A binder at this site has to cover exposed aromatic rings while also satisfying the charged side chains and backbone groups around them. The target is a bacterial Tc1-like transposase DDE domain-containing protein, and the site spans a helical patch, a neighbouring strand and nearby loops.

Target sequence: MEDVLELYAEPYDEARPVVCFDEASKELRGDVAEPIPPAPGSPAKQDYEYTRHGTANLFVIVEPLAGRRRVTVTDRRTIPDFAAQMKHLCDEMYPEAEVIRVVLDNLNTHAFGSLFATYPPDEAWRLARRLDFHFTPKHASWLNMAECELSVLSRQCLARRLSDKESAAREVGAWEAERNRLGVKLVWGLRVADARRKLSRLYPQNLLR

The starting design is a 66-residue minibinder: FNMREYNLEAKTLTELYRKAQRQLDELHAELGGSKDLEIVFDVSSKGGRYYMIITANRLTPFEIRQ

Modelled complex:
């Protein structure tokens, strides 16, 4: 806990960016041809009035102090998928950074082993030395600001029916581009005056409603 | 060498991975590269501490497979 909180308190450092990484899933659903009106004694059941098209996985990377994020829609969240996210982070998002400090949970795939299982050893090594993993404590996922970004994404983009992965990727891409254009930043803050308000202030302020 | 094993421990997972990164940097510096190494990581926890075993095996041309 203290490690992540101390990391969030550091000033912006372009050479040593702090990024938050997390995953989520979204059920893909098709529309029914026509709504089925409620019958007497049979309330409408939305879940039974659409087709299920599987799930999409979402990887979220956000640099809170830079107001920069990237969201990737994938079929799965496997070892190669995580490794590809780390490679993109190192080579495309931050090619000039000295080290990238990554806040993430301790999922089995969130490990250097994923890089070495996916890439040739010299490539995996090159990536691993650029990454400084900061793990959130068990049962303290709320310390990861990517959870807050996922909550915003869910409300602003995913709170609609998405029928396939391509549609989801298109809508997420539009959402990402607009938030990056606006440079929406996340900041970690505490107030001392109220215990209940202290708890409500443990999340980034721009995500409070 | 044909095989090396490193045993690391720490009170936090973050510290454990920093130790692993330093160990890998030392190994890479000693060898001048890692082109023909297979590196495997095993992480566990016991008694409120974290443990990692890093196994580095030098591959030969006869050991490289699909």
């Amino acid at each position: 806990m203290e490690d992540v909180l101390e990391l969030y308190a550091e000033p912006y450092d372009e050479a040593r960016p702090v990024v938050c990484f997390d995953e989520a899933s979204k059920e893909l659903r098709g529309d029914v041809a026509e709504p089925i009106p409620p019958a007497p004694g049979s309330p409408a059941k939305q879940d039974y009035e659409y087709t299920r098209h599987g799930t999409a996985n979402l990887f979220v990377i956000v640099e809170p102090l830079a107001g920069r994020r990237r969201v990737t829609v994938t079929d799965r969240r496997t070892i190669p998928d995580f490794a590809a996210q780390m490679k993109h982070l190192c080579d495309e998002m931050y090619p000039e950074a000295e080290v990238i400090r990554v806040v993430l949970d301790n999922l089995n795939t969130h490990a250097f082993g994923s890089l070495f299982a996916t890439y040739p050893p010299d490539e995996a090594w090159r990536l691993a030395r650029r990454l400084d993993f900061h793990f959130t404590p068990k049962h303290a996922s709320w310390l990861n600001m990517a959870e807050c970004e996922l909550s915003v994404l869910s409300r602003q983009c995913l709170a609609r029916r998405l029928s396939d992965k391509e549609s989801a990727a298109r809508e997420v891409g539009a959402w990402e581009a607009e938030r990056n254009r606006l440079g929406v930043k996340l900041v970690w803050g505490l107030r001392v005056a109220d215990a209940r308000r202290k708890l409500s202030r443990l999340y980034p302020q721009n995500l409070l409603r | 060498f044909n095989m090396r094993e490193y045993n690391l421990e720490a009170k936090t997972l973050t510290e454990l991975y920093r130790k692993a990164q330093r160990q890998l940097d030392e190994l890479h510096a000693e060898l001048g590269g890692s082109k023909d190494l297979e590196i495997v990581f095993d992480v566990s926890s016991k008694g409120g501490r974290y443990y990692m075993i890093i196994t580095a095996n030098r591959l030969t041309p006869f050991e490289i497979r699909q």

All structures and outcomes here are computed, with effects on binding read from modelled complexes and not measured. Each round makes one mutation in the binder and compares the result with the template, the best design so far.

## Round 1: Leu24→Thr

Leu24→Thr is predicted to bind worse than the starting design. Leu24, in the binder's first helix, rests against target Phe116, whereas the variant cannot be placed reliably on the target. Threonine is probably too short and polar to cover that ring, and it is less suited to a helix.

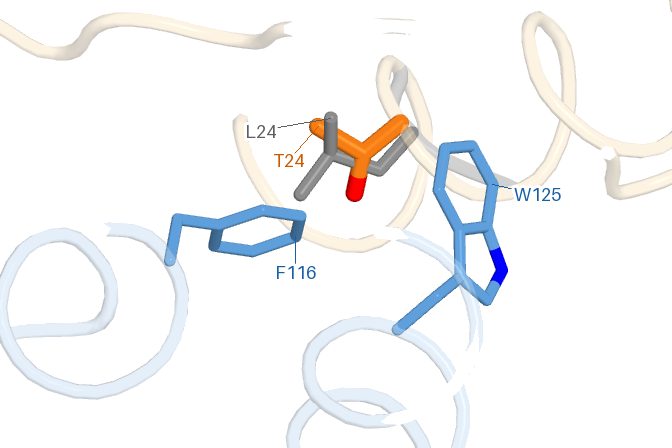
Leu24→Thr overlaid on the template's pose, with the old side chain gray, the new one orange, and target Phe116 and Trp125 blue. In every panel, a dashed line is a polar contact in that particular model; a bond that most other predictions lack is treated as absent in the text.

## Round 2: Phe41→Ser

Predicted affinity is lower with Phe41→Ser. From the binder's second strand, Phe41 lies across target Phe112, Gly113 and Phe116. The serine variant has no dependable binding geometry, plausibly because a small hydroxyl side chain leaves this nonpolar surface uncovered.

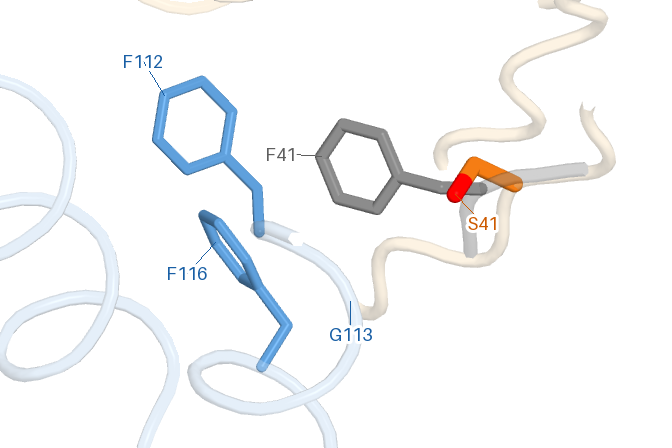
Phe41→Ser overlaid on the template's pose, beside target Phe112, Gly113 and Phe116.

## Round 3: Tyr17→Val

Tyr17→Val scores below the template. The tyrosine extends from the first helix to target Ala111, Phe112, Phe133 and Phe135, bridging the helical patch and the strand. Valine is hydrophobic but likely too small to span them, although the variant's placement is too uncertain to confirm this.

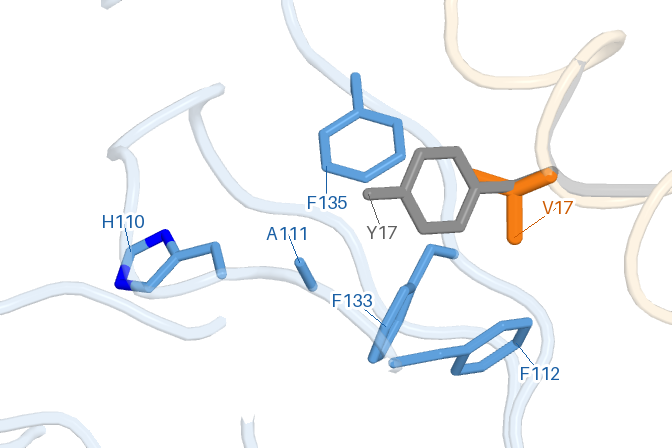
Tyr17→Val in the template's pose, among target His110, Ala111, Phe112, Phe133 and Phe135.

## Round 4: Ser34→Gly

The loop mutation Ser34→Gly is expected to hurt. Ser34 hydrogen-bonds to target Asp122 through both its backbone and its side chain, and with glycine no convincing complex emerges. Having no side chain may leave the loop too flexible to hold its backbone against the target.

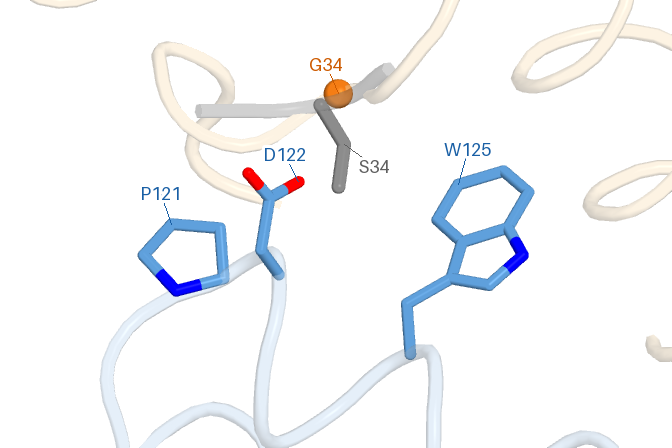
Ser34→Gly overlaid on the template's pose, near target Pro121, Asp122 and Trp125.

## Round 5: Thr14→Phe

With Thr14→Phe, the design is predicted to bind worse. Thr14, in the first helix, touches target His134 and hydrogen-bonds to the backbone of target Phe135. Phenylalanine cannot make that bond and may crowd the strand, but its own contacts are unresolved.

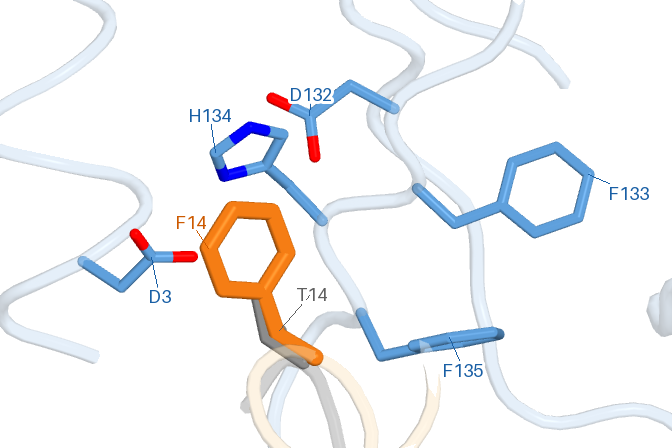
Thr14→Phe in the template's pose, with target Asp3, Asp132, Phe133, His134 and Phe135.

## Round 6: His28→Arg

His28→Arg lowers predicted affinity. This first-helix histidine sits against target Trp125, while the arginine variant finds no well-defined position. A compact ring may fit the indole better than a long, flexible, charged chain does.

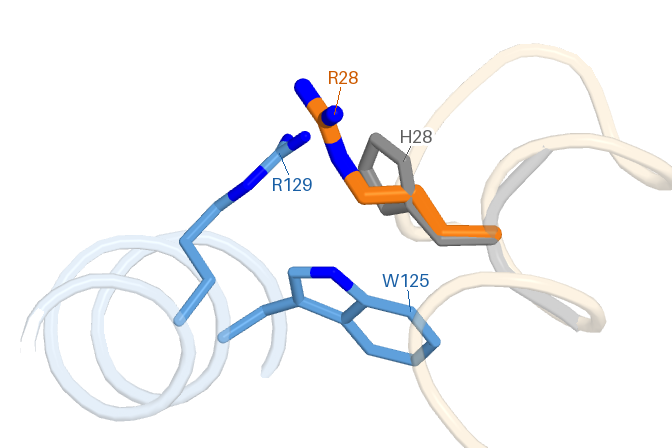
His28→Arg overlaid on the template's pose, beside target Trp125 and Arg129.

## Round 7: Leu13→Phe

The Leu13→Phe variant scores below the template. Leu13 nestles against target Asn106 and Phe135 from the first helix, and the modelled complex becomes unreliable once it is replaced. Both side chains are nonpolar, so size or shape is the likelier problem.

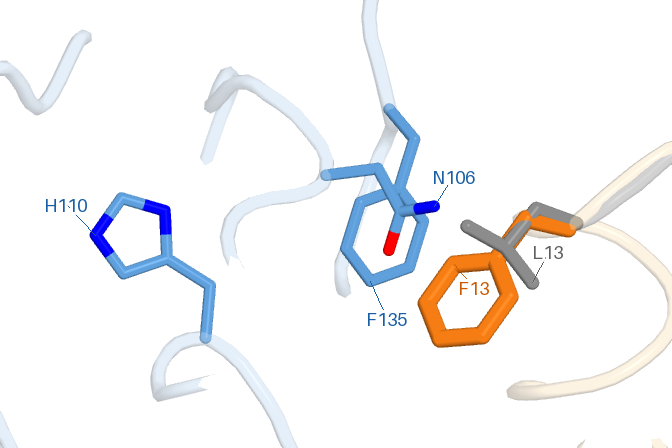
Leu13→Phe in the template's pose, near target Asn106, His110 and Phe135.

## Round 8: Gly33→Lys

Gly33→Lys is expected to hurt, so the starting design remains the template. This loop glycine only grazes target Asp122. Lysine could in principle pair with that carboxylate, yet the variant has no trustworthy placement. The loop may need a backbone conformation that glycine adopts more easily.

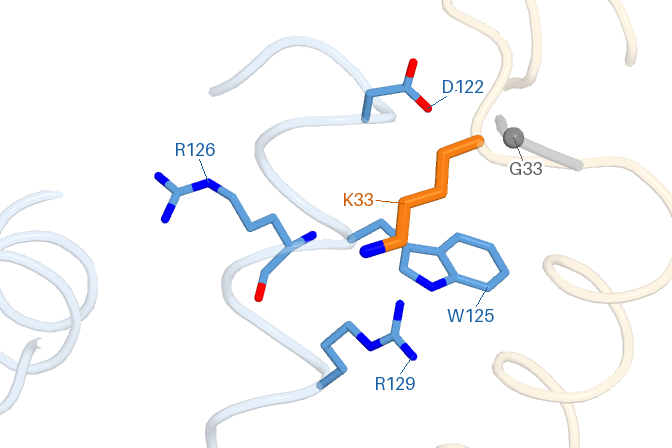
Gly33→Lys overlaid on the template's pose, with target Asp122, Trp125, Arg126 and Arg129.

## Round 9: Ser34→Phe

Ser34→Phe is predicted to bind far better, and this variant becomes the template. The loop gives up its serine side-chain hydrogen bond to target Asp122 but keeps the backbone one, and the new ring meets target Phe116, Pro121 and Trp125. Burying this nonpolar patch apparently outweighs the lost bond. Glycine, by comparison, removes the hydroxyl and offers nothing in return.

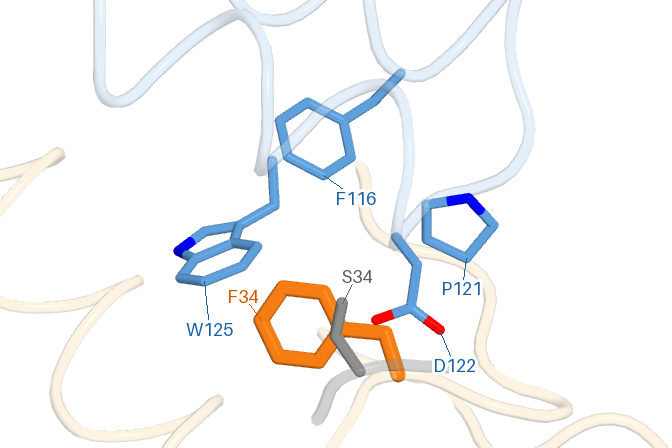
Ser34→Phe with target Phe116, Pro121, Asp122 and Trp125.

## Round 10: Val40→Thr

Val40→Thr leaves predicted affinity about the same and is not carried forward. Neither residue makes a persistent target contact from this second-strand position, which may explain the tolerance. Elsewhere, binder Arg18 gains a hydrogen bond to target His134, with no evident benefit.

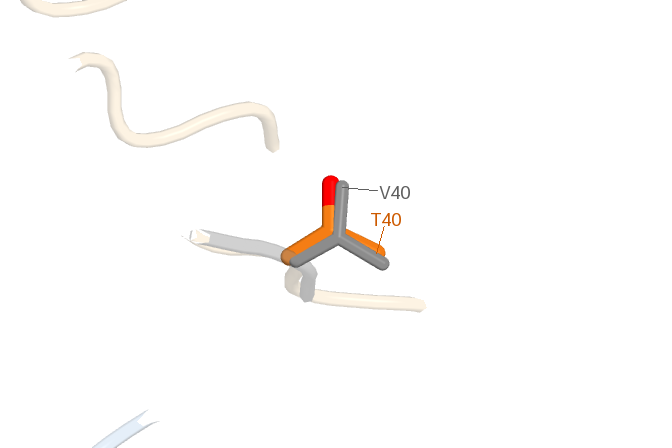
Val40→Thr, with no target residue near enough to draw.

## Round 11: Ala20→Met

Ala20→Met scores far below the template. Both residues contact target Phe112 from the first helix, but with methionine present, binder Phe41 loses its own contact with that ring. The longer side chain seems to disturb packing in a space that alanine already fills adequately.

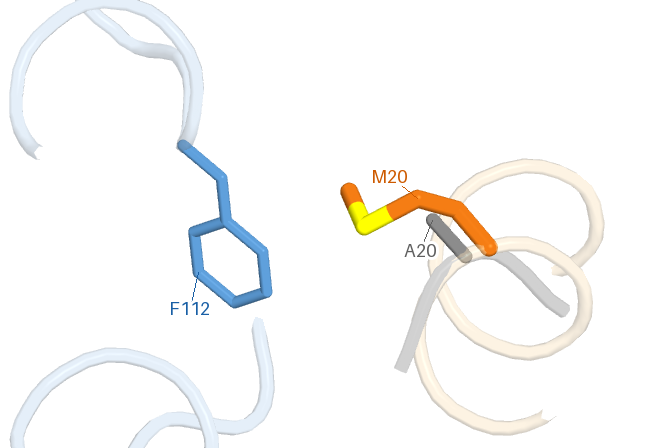
Ala20→Met beside target Phe112.

## Round 12: Asn57→Arg

Predicted affinity is higher with Asn57→Arg, which joins Phe34 in the template. The position lies in the binder's third strand, and neither asparagine nor arginine engages the target consistently. The contacts do not explain the gain.

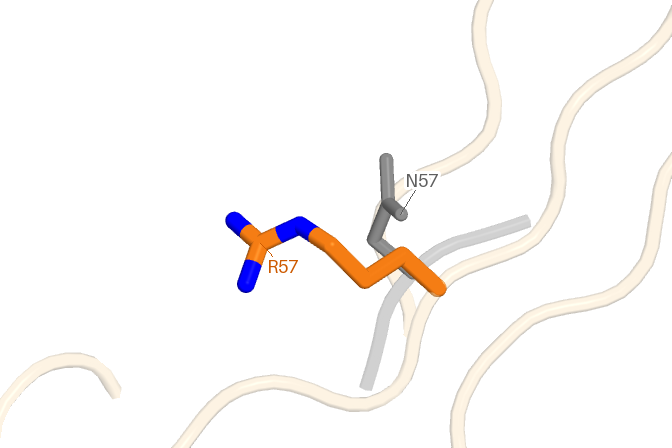
Asn57→Arg, with no target residue close enough to show.

## Round 13: Ile39→Glu

Ile39→Glu is expected to hurt greatly. Ile39, in the second strand, helps cover target Phe116, and the glutamate variant yields no credible complex. Pressing a carboxylate against an aromatic ring would probably strip away its water without supplying a charged partner.

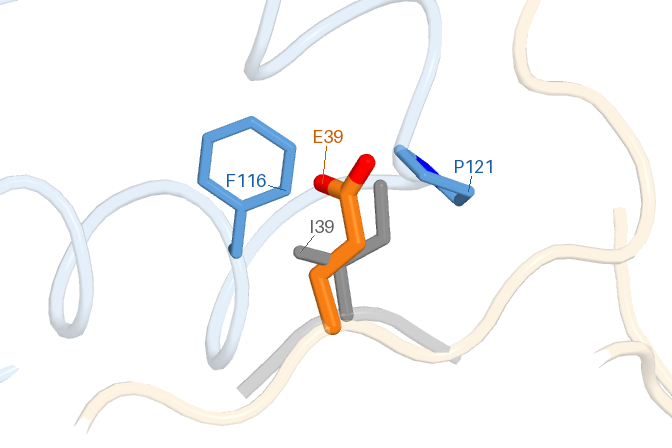
Ile39→Glu overlaid on the template's pose, near target Phe116 and Pro121.

## Round 14: Phe41→Leu

Phe41→Leu scores about level with the template, which keeps phenylalanine. Leucine still reaches target Phe112 and Phe116, though not Gly113. Binder Ile39 picks up target Pro121, while binder Thr14 loses its contact with target His134 and its bond to the target Phe135 backbone. Taken with the serine result, this suggests that position 41 needs nonpolar bulk but not necessarily a ring.

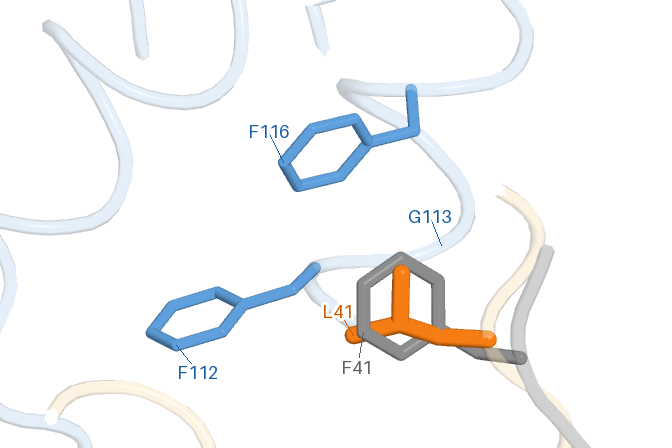
Phe41→Leu with target Phe112, Gly113 and Phe116.

## Round 15: His28→Lys

With His28→Lys, predicted affinity is far lower. In the current template, His28 both leans on target Trp125 and hydrogen-bonds to target Asp122, whereas the lysine variant's binding geometry is uncertain. Since arginine also scores below histidine, a flexible positive charge appears unable to stand in for the ring, even near an aspartate.

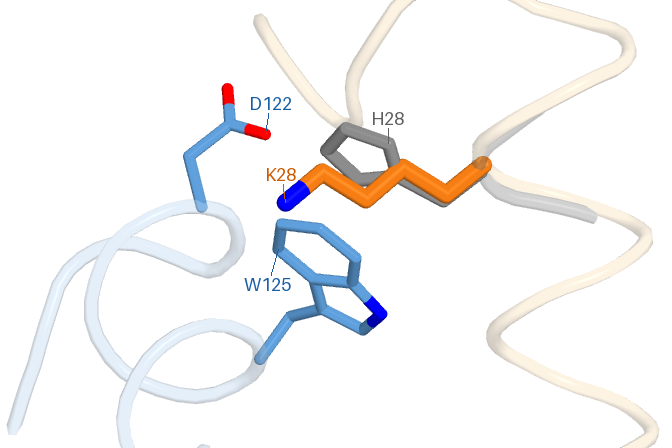
His28→Lys in the template's pose, beside target Asp122 and Trp125.

## Round 16: Leu37→Ile

Leu37→Ile is predicted to bind about equally well, and the template stays as it is. Either side chain merely brushes target Pro121 from the second strand, so the change in branching probably matters little.

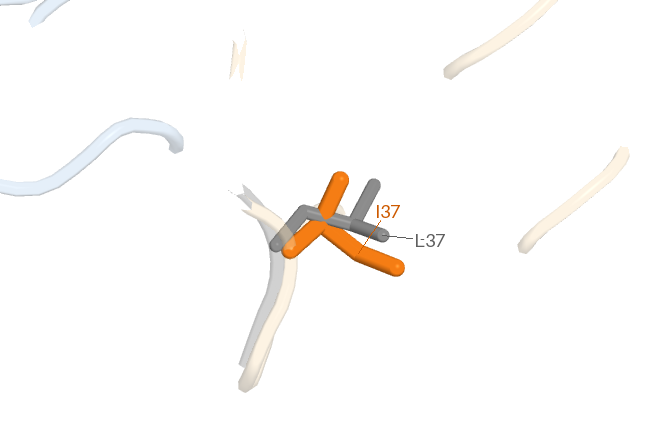
Leu37→Ile, with no target residue within drawing range.

## The final design

The best design overall is the round 12 template, Ser34→Phe/Asn57→Arg. Its interface is modelled with confidence, and it is predicted to bind far better than the starting design.

Final sequence: FNMREYNLEAKTLTELYRKAQRQLDELHAELGGFKDLEIVFDVSSKGGRYYMIITARRLTPFEIRQ

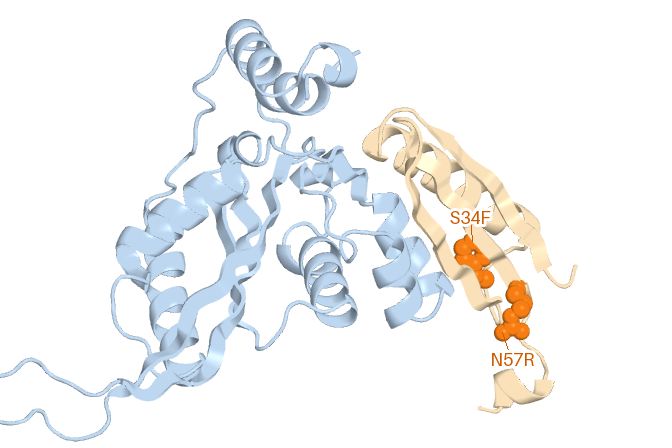
The whole final complex, with the target pale blue, the binder pale orange and the side chains of Ser34→Phe/Asn57→Arg as orange spheres.

## What this target wants

The predictions favor well-fitted nonpolar cover over target Phe112, Phe116, Pro121, Trp125 and Phe135. On the binder, that means large rings at 17 and 34, leucines at 13 and 24, isoleucine at 39, and phenylalanine or leucine at 41. They also favor a small residue at 20, histidine at 28 and glycine at 33. Binder Arg57 is preferred to asparagine for reasons that remain unclear.

Polar contacts surround this core. Binder Thr14 and Gln21 hydrogen-bond to the target's backbone, and the binder's backbone at 34 and 35 holds target Asp122. Binder Arg18 and Asp25 form salt bridges with target Asp132 and Arg129, respectively. Binder positions 18, 21, 25 and 35 are not varied here, so their importance rests on the modelled contacts alone.

The predictions argue against shrinking the binder's core side chains at 17, 24 and 41 to very small or polar ones, placing an acid at 39, adding bulk at 13, 14 or 20, putting glycine at 34, and introducing long basic side chains at 28 or 33.